Interviewer: The target is thiamine phosphate synthase from Alcaligenaceae: PAAWWREADGVHLRAADAAKLTARPELPAGALVGVSAHDNAQIIHARDLNADFAVLGPVLETPSHPGAPTLGWEGFVQGIHDAGIPVFALGGQSTQTVSQALRHGAHGIAGIRGVL

The starting antibody Fv, numbered sequentially along each chain: VH: DVQLQESGPSLVKPSQTLSLTCSVTGDSITSGYWSWIRKFPGNRLEYMGYVNSSGRTFYNPSLKSRISITRDTSKNQYYLDLNSVTTEDTATYYCANGFGDYWGQGTLVTVSA VL: DIVLTQSPATLSVTPGNSVSLSCRASQSISESLHWYQQKSHESPRLLIKYASTLESGIPSRFRGRGRGTRFRLSINSVETEDFGMYFCQQSLQLPYTFGGGTKLEIK

The predicted pose of the binder on its target:
């Protein structure tokens, strides 16, 4: 894949947990902050927390949530408007979707437990 | 507690620039993003734009580049300038935190000759 | 821009009865829909974030639900303090947009 995301020292905040914060959490030097997001407002909030990256989804349908609403690639493009930080595409992603993700402005793709 | 207060003129003549100030207390404007929203007669709300924690802005394309949002972090204030106003810009103008978490009182601005 | 259509425009109710307000989006917005109350001479107050999450300090008689394009705000046993305007807003994409509002008034 064009973007490797293997493992990082730091914290990954769910959207609801990030919403409770007004500033980047205090962490040891070098630690990363990732934020899960589902819409543009949450992406903008992640930027304002000075997160190192965000994960935006679900972009495509997944077997674990059949029939759930998804952003689609057009929704992903709209959701990363003015993001200002790297955003990974989440939901239905695989090595087959990486090129599509990159064309739509993603920094890479992610799975539930990290970048694929 | 975050508090937002709008200030500025209540009457502006057509073709002039509408300029408003939002004074923020209880939080720093370098934390989060800070918005202008207006409500027209007839209860139609319009999201105008924001300035974020790093000073970057978004402007609603409907305002056709007439809008400018700036800030002064030393005063903990941010500002709205709307150029070339017409009577259709008559509205109550609100400053707000985020997409609408907290709102100021609002200030009615009438555009009239 | 995503259009939000609220119905009805006006809803008349006797205190003690329950009501339900509708907001429909022109395209799927997943759960990125928020509800505001605005009483006469006051600023909008955020009631519900992300379709169903009640904001701190908001009475439990308010309840939101919905996903995709169809959303509802329910008020169980309306109280006199609940009369006013109600707006929905989407945050899926910029510019964020609002519905045209529903006026809740005493019957």
């Amino acid at each position: 894949p064009a973007a490797w995301w293997r493992e990082a020292d730091g914290v990954h905040l769910r959207a609801a947990d990030a919403a409770k914060l007004t500033a980047r959490p205090e962490l040891p030097a070098g630690a990363l902050v990732g934020v899960s997001a589902h819409d543009n407002a949450q992406i903008i909030h992640a930027r304002d927390l000075n997160a190192d990256f965000a994960v935006l989804g679900p972009v495509l349908e997944t077997p674990s949530h059949p029939g759930a609403p998804t952003l689609g690639w057009e929704g992903f493009v709209q959701g990363i408007h003015d993001a200002g930080i790297p955003v990974f595409a989440l939901g239905g992603q695989s090595t087959q979707t990486v090129s599509q993700a990159l064309r739509h402005g993603a920094h890479g793709i992610a799975g539930i437990r990290g970048v694929l | 507690d975050v508090q937002l207060q709008e200030s500025g003129p209540s009457l502006v003549k057509p073709s002039q620039t509408l300029s408003l100030t939002c004074s923020v207390t209880g939080d720093s404007i370098t934390s989060g993003y800070w918005s202008w929203i207006r409500k027209f007669p007839g209860n139609r709300l319009e999201y105008m734009g924001y300035v974020n924690s790093s000073g970057r802005t978004f402007y609603n394309p409907s305002l056709k580049s007439r809008i400018s949002i700036t800030r002064d972090t030393s005063k903990n204030q941010y500002y709205l300038d709307l150029n070339s106003v017409t009577t259709e810009d008559t509205a109550t103008y609100y400053c707000a935190n985020g997409f609408g978490d907290y709102w100021g009182q609002g200030t009615l601005v009438t555009v009239s000759a | 821009d995503i259009v939000l259509t609220q119905s009805p425009a006006t809803l008349s109710v006797t205190p003690g009865n329950s009501v339900s307000l509708s907001c429909r989006a022109s395209q799927s917005i997943s759960e990125s829909l928020h509800w505001y109350q605005q009483k006469s001479h006051e600023s909008p107050r955020l009631l519900i974030k992300y379709a169903s999450t009640l904001e701190s300090g908001i009475p439990s008689r308010f309840r939101g639900r919905g996903r995709g394009t169809r959303f509802r705000l329910s008020i169980n046993s309306v109280e006199t303090e609940d009369f006013g305007m109600y707006f929905c807003q989407q945050s899926l994409q910029l510019p964020y947009t609002f519905g045209g509002g529903t006026k809740l008034e005493i019957k």

Designer: Every structure and outcome here is a model's prediction, unverified by measurement.

Interviewer: Do VH Arg56His and Phe58Trp together weaken or strengthen the grip?

Designer: They strengthen it, in the prediction, and both enter the parent sequence. In CDR-H2, Arg56 forms a salt bridge with target Asp82 but sits near the like-charged target Arg47. Histidine hydrogen-bonds to Asp82 instead, probably easing repulsion. Trp58 extends phenylalanine's packing on target His81 to Asp82. Either mutation could be responsible.

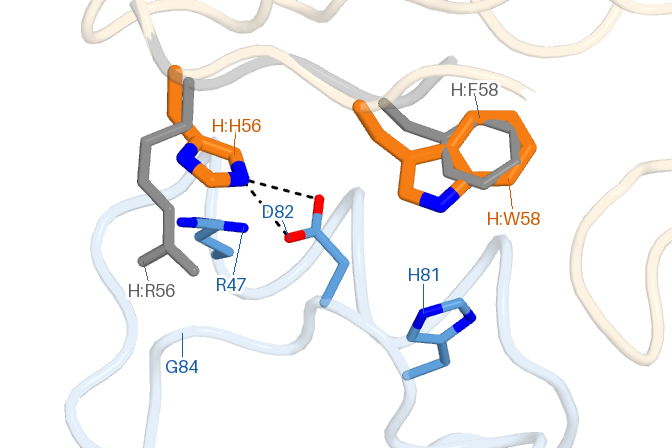
VH Arg56His and Phe58Trp near target Arg47, His81 and Asp82, with old side chains gray, new ones orange and target residues blue. Throughout, dashed lines are the polar contacts of just the one model drawn; the text counts only contacts that most of the models share.

Interviewer: With VH Gly32Leu, VL Ser30Asn and VL Leu92Phe, would binding suffer?

Designer: No, predicted binding improves, and all three carry forward. VH Leu32 and VL Asn30 replace glancing contacts with packing on target Thr22 and Pro69 respectively. VL Phe92 shifts its packing from target Asp39 to Leu71, a natural hydrophobic partner, keeping the backbone hydrogen bond to Asn40. VH Ser31 loses its bond to Thr22's backbone. Added packing may outweigh that, but no single mutation can be credited.

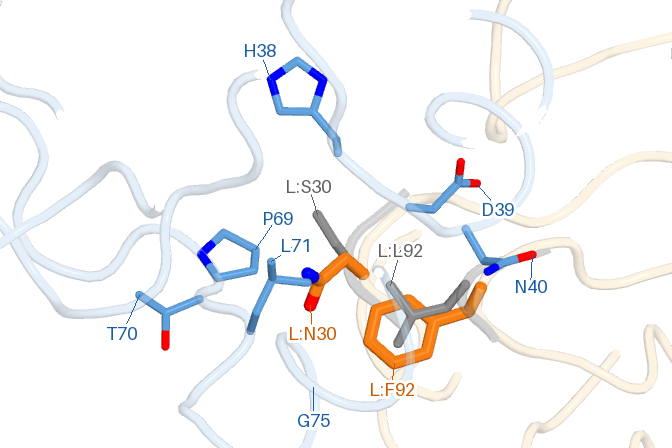
VL Leu92Phe and Ser30Asn near target Asp39, Asn40, Pro69 and Leu71.

Interviewer: Is VH Asn52Gln favourable or unfavourable?

Designer: Strongly unfavourable in the model, so the parent sequence stays. Asn52, in CDR-H2, only grazes target Arg47 and Asp48. With glutamine the antibody docks differently, the new residue meeting target Val77 and the backbone of His104. The original site may lack room for a longer side chain.

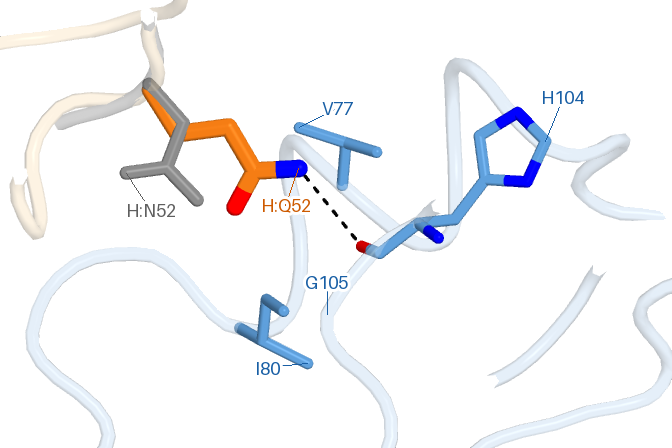
VH Asn52Gln near target Val77 and His104, with the old binder laid onto the new pose.

Interviewer: Is the VL Leu94Ser variant a stronger binder?

Designer: No, it is predicted to be much weaker and is dropped. Leu94, in CDR-L3, rests against target Asn40 and His81. With serine the model finds no reliable placement for the antibody, perhaps because a small polar group cannot fill that space.

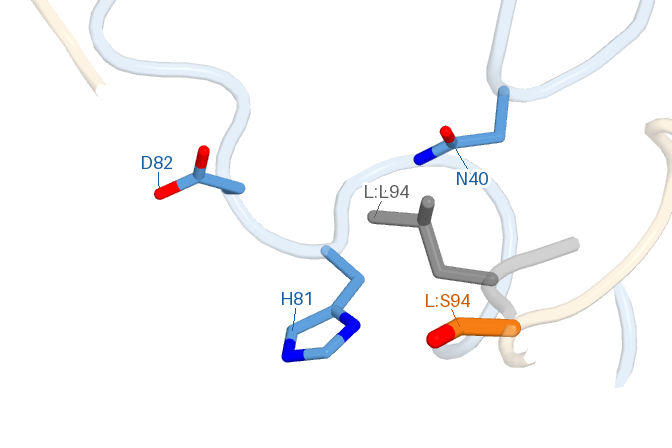
VL Leu94Ser near target Asn40 and His81, overlaid on the parent sequence's pose.

Interviewer: Does VL Tyr96Ser loosen or tighten the hold?

Designer: It loosens the computed hold sharply and is discarded. Tyr96, also in CDR-L3, hydrogen-bonds to target Asn40 and packs against Asn40 and Ala41. The variant's docking is uncertain. Serine keeps a hydroxyl but presumably lacks the reach and surface of the ring.

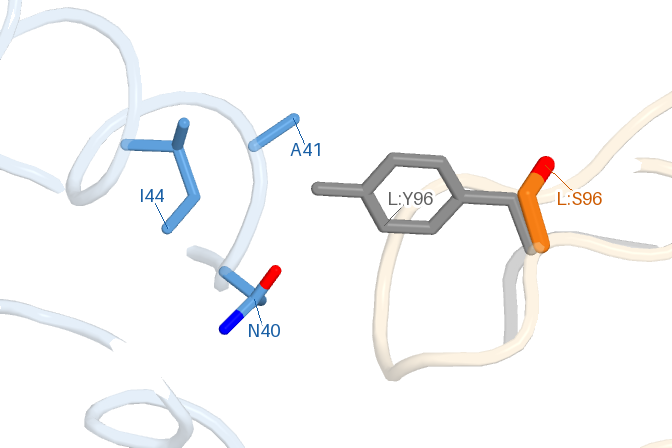
VL Tyr96Ser near target Asn40 and Ala41, overlaid on the parent sequence's pose.

Interviewer: Would binding suffer with VL Leu94Tyr?

Designer: Yes, badly, according to the model, so leucine remains. No dependable arrangement replaces its packing on target Asn40 and His81. Since both a smaller and a larger residue fare poorly, I infer a snug space suited to a medium hydrophobic side chain.

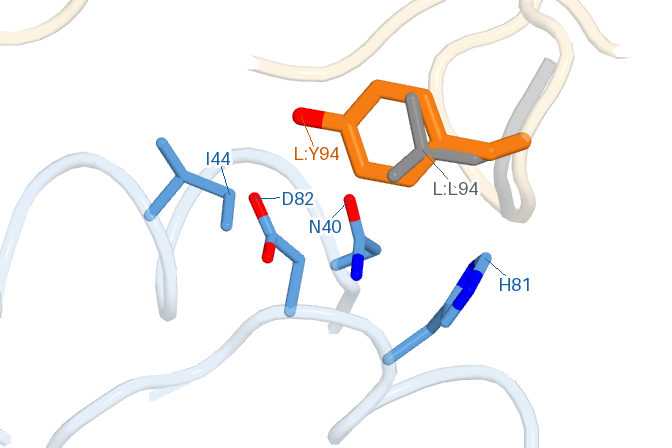
VL Leu94Tyr near target Asn40 and His81, overlaid on the parent sequence's pose.

Interviewer: Is VL Phe92Trp good or bad for binding?

Designer: Very bad, as modelled, and we keep Phe92. It lies against target Leu71 while its backbone bonds to Asn40. Tryptophan leaves the docking unresolved; its double ring may be too bulky where leucine and phenylalanine both fit.

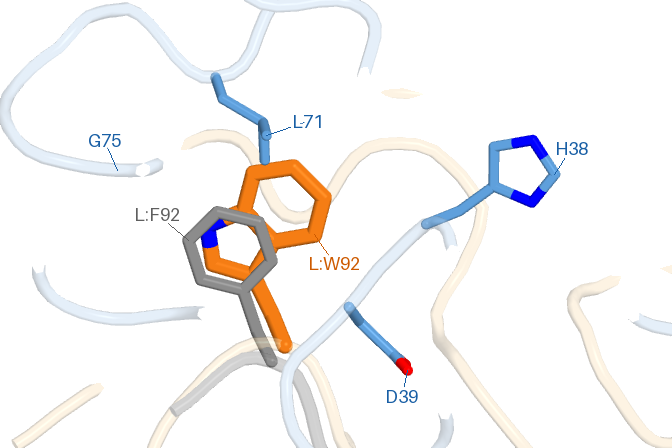
VL Phe92Trp near target Asp39, Leu71 and Gly75.

Interviewer: Does the VL Ser32Arg variant bind more strongly?

Designer: No, it is expected to bind far more weakly and is set aside. Ser32, in CDR-L1, touches and hydrogen-bonds to target Asp39. Arginine offers a complementary charge, yet no trustworthy complex emerges. A short donor probably fits where a long one crowds the interface.

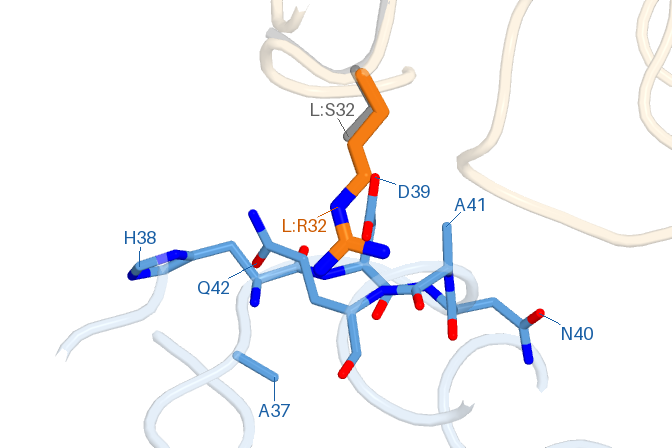
VL Ser32Arg near target Asp39 and Gln42, overlaid on the parent sequence's pose.

Interviewer: Do VH His56Asn and VL Phe92Thr strengthen or weaken the grip?

Designer: They greatly weaken the predicted grip, and neither is kept. His56 packs against and bonds to target Asp82, while Phe92 covers target Leu71. The new contacts are uncertain. Both replacements remove a ring and could lose packing, but this round cannot separate their effects.

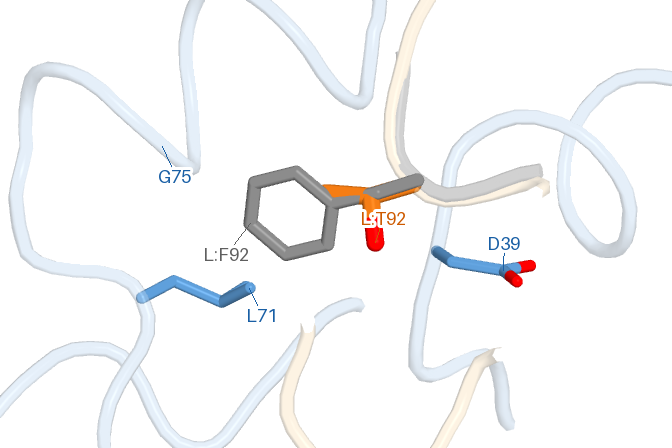
VL Phe92Thr near target Asp39, Leu71 and Gly75.

Interviewer: Would VL Tyr96Val hurt binding?

Designer: Yes, the computed loss is large, so tyrosine stays. Valine yields no settled binding mode and has no hydroxyl for target Asn40. Taken with serine, this suggests that neither a small hydrophobic residue nor a small polar one can replace tyrosine's combined packing and hydrogen bonding.

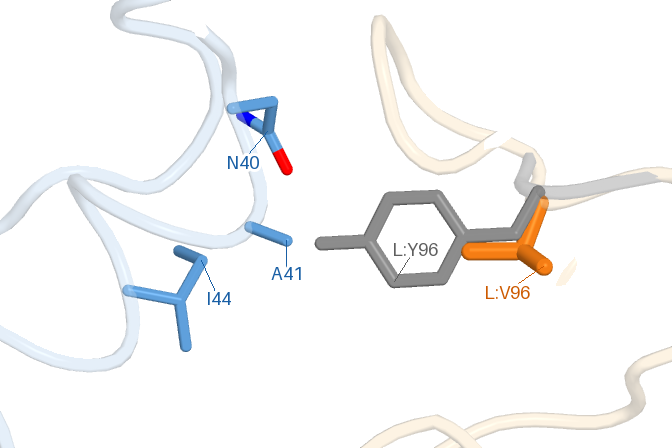
VL Tyr96Val near target Asn40 and Ala41, overlaid on the parent sequence's pose.

Interviewer: Are VH Ser31Asp and VL Tyr50Leu favourable together?

Designer: They look highly unfavourable in the model and are both dropped. Ser31 only brushes target Thr22 and Asp48, whereas Tyr50, in CDR-L2, packs against and hydrogen-bonds to target Asp39 and Gln42. The variant cannot be placed reliably. Leucine's side chain cannot make those bonds, and aspartate might repel Asp48; either could matter.

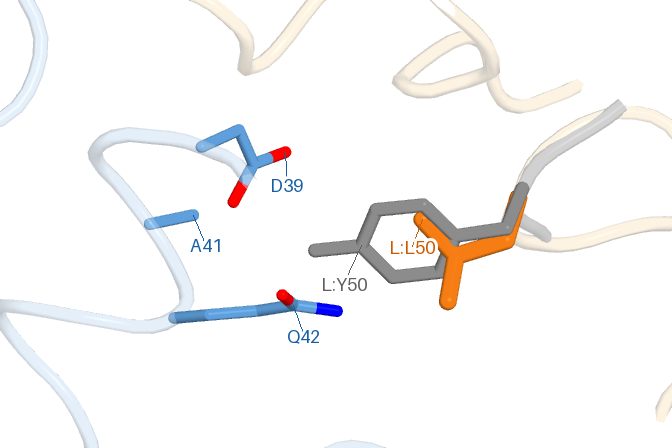
VL Tyr50Leu near target Asp39 and Gln42, overlaid on the parent sequence's pose.

Interviewer: Is VH Tyr50Ile a stronger binder?

Designer: No, it is modelled as far weaker and is not retained. This CDR-H2 tyrosine packs on target Ile44 and hydrogen-bonds to Asp82. Isoleucine loses the bond and scarcely reaches Ile44. VL Asn30 also loses target Pro69, and VL Tyr50 its bond to target Gln42, suggesting the tyrosine helps seat both chains.

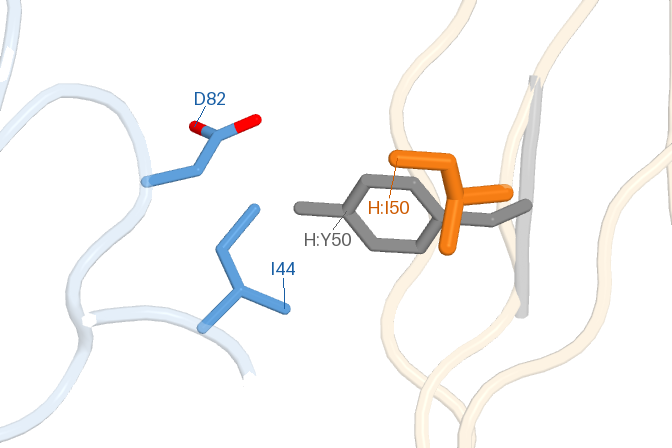
VH Tyr50Ile near target Ile44 and Asp82.

Interviewer: Do VH Thr57Glu and VL Tyr96Ser tighten or loosen the hold?

Designer: They loosen it greatly in the prediction, leaving the parent sequence unchanged. Thr57, in CDR-H2, has no consistent target contact, while Tyr96 engages target Asn40 and Ala41. Docking is again uncertain. Tyr96Ser alone does similar damage, so we learn only that glutamate does not rescue it.

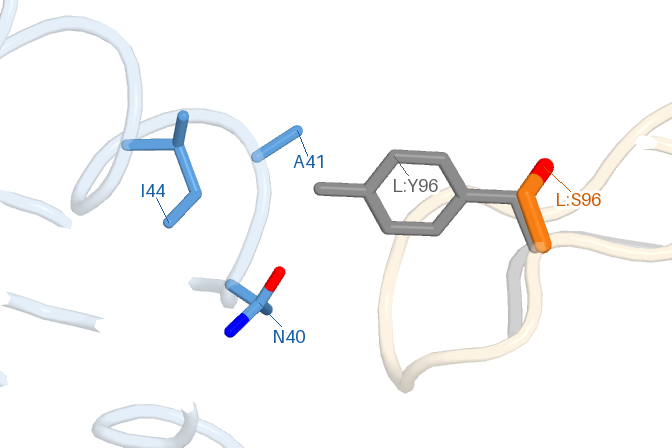
VL Tyr96Ser near target Asn40 and Ala41, overlaid on the parent sequence's pose.

Interviewer: If VH Asn52Asp were made, would binding suffer?

Designer: Yes, predicted binding falls steeply, with no convincing placement, so asparagine stays. Aspartate is similar in size but brings negative charge near target Asp48, which Arg47 may not offset. Alongside the glutamine result, this suggests the position needs something both short and neutral.

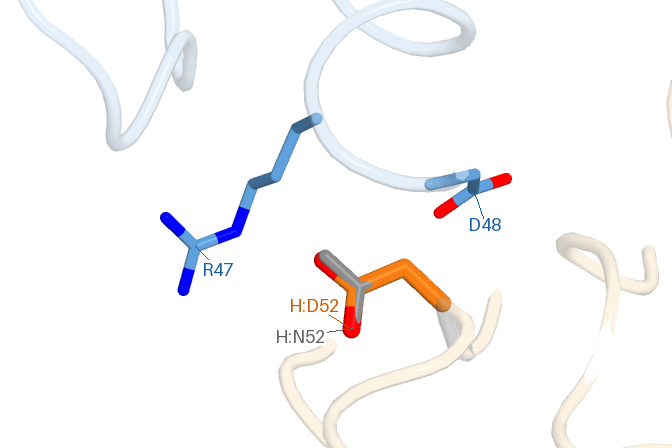
VH Asn52Asp near target Arg47 and Asp48, overlaid on the parent sequence's pose.

Interviewer: Is VL Gln93Ser favourable or unfavourable?

Designer: Strongly favourable in the model, and it joins the parent sequence. Both residues pack against target Gln78 from CDR-L3, so the local contact does not explain the gain. The changes appear in VH: Tyr50 now packs against and bonds to target Arg47, and Asn52 bonds to target Asp48, while Tyr33 and Ser53 lose their bonds to it. The smaller residue may let the antibody settle differently.

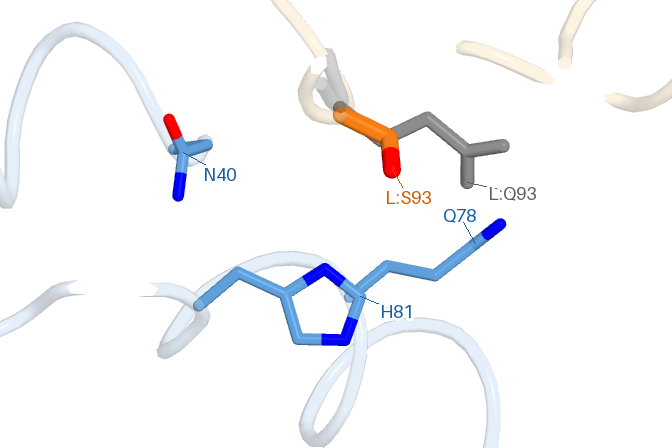
VL Gln93Ser near target Asn40, Gln78 and His81.

Interviewer: Does the variant with VH Leu32Gly and VL Phe92Leu bind more strongly?

Designer: No, these reversions are predicted to bind much more weakly and are discarded. Glycine gives up leucine's packing on target Thr22. Phe92 by now spans target Leu71, Gly75 and Gln78; leucine reaches Asp39 and Leu71, keeping the backbone bond to Asn40. VH Tyr33 and Ser53 regain bonds to target Asp48, but the previous round's new contacts vanish. The larger pair seems valuable, though their separate shares are unknown.

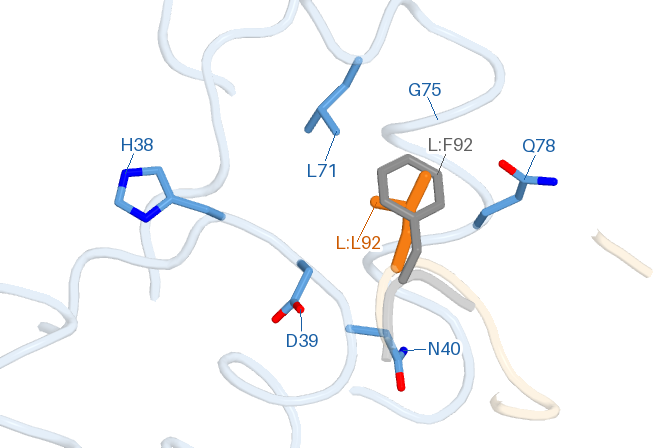
VL Phe92Leu near target Asp39, Leu71, Gly75 and Gln78.

Interviewer: Which design comes out best?

Designer: The one carrying VH Gly32Leu, Arg56His and Phe58Trp with VL Ser30Asn, Leu92Phe and Gln93Ser. It has a confidently modelled interface and is predicted to bind far better than the start: VH: DVQLQESGPSLVKPSQTLSLTCSVTGDSITSLYWSWIRKFPGNRLEYMGYVNSSGHTWYNPSLKSRISITRDTSKNQYYLDLNSVTTEDTATYYCANGFGDYWGQGTLVTVSA VL: DIVLTQSPATLSVTPGNSVSLSCRASQSINESLHWYQQKSHESPRLLIKYASTLESGIPSRFRGRGRGTRFRLSINSVETEDFGMYFCQQSFSLPYTFGGGTKLEIK

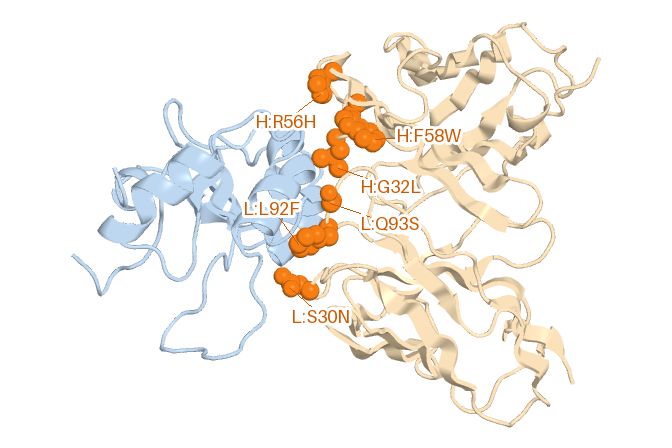
The whole final complex, with the target pale blue, the binder pale orange and side chains that differ from the start as orange spheres.

Interviewer: What does this target want from a binder?

Designer: Around target Asp39 to Gln42, the predictions favour short hydrogen-bond donors, as at VL Ser32 and Ser91, alongside tyrosines at VL 50 and 96. CDR-L3 does best with phenylalanine at 92 against target Leu71, a small serine at 93 and leucine at 94 against target Asn40 and His81.

Around target Ile44, Arg47, Asp48 and Asp82, they favour VH Tyr50 for packing and hydrogen bonding, with a short, neutral Asn52. VH His56 and Trp58 at target Asp82, and VH Leu32 at target Thr22, are supported only in combinations.

They argue against shrinking VH Tyr50, VL Leu94 or VL Tyr96, overfilling VL 32, 92 or 94, and adding length or negative charge at VH 52.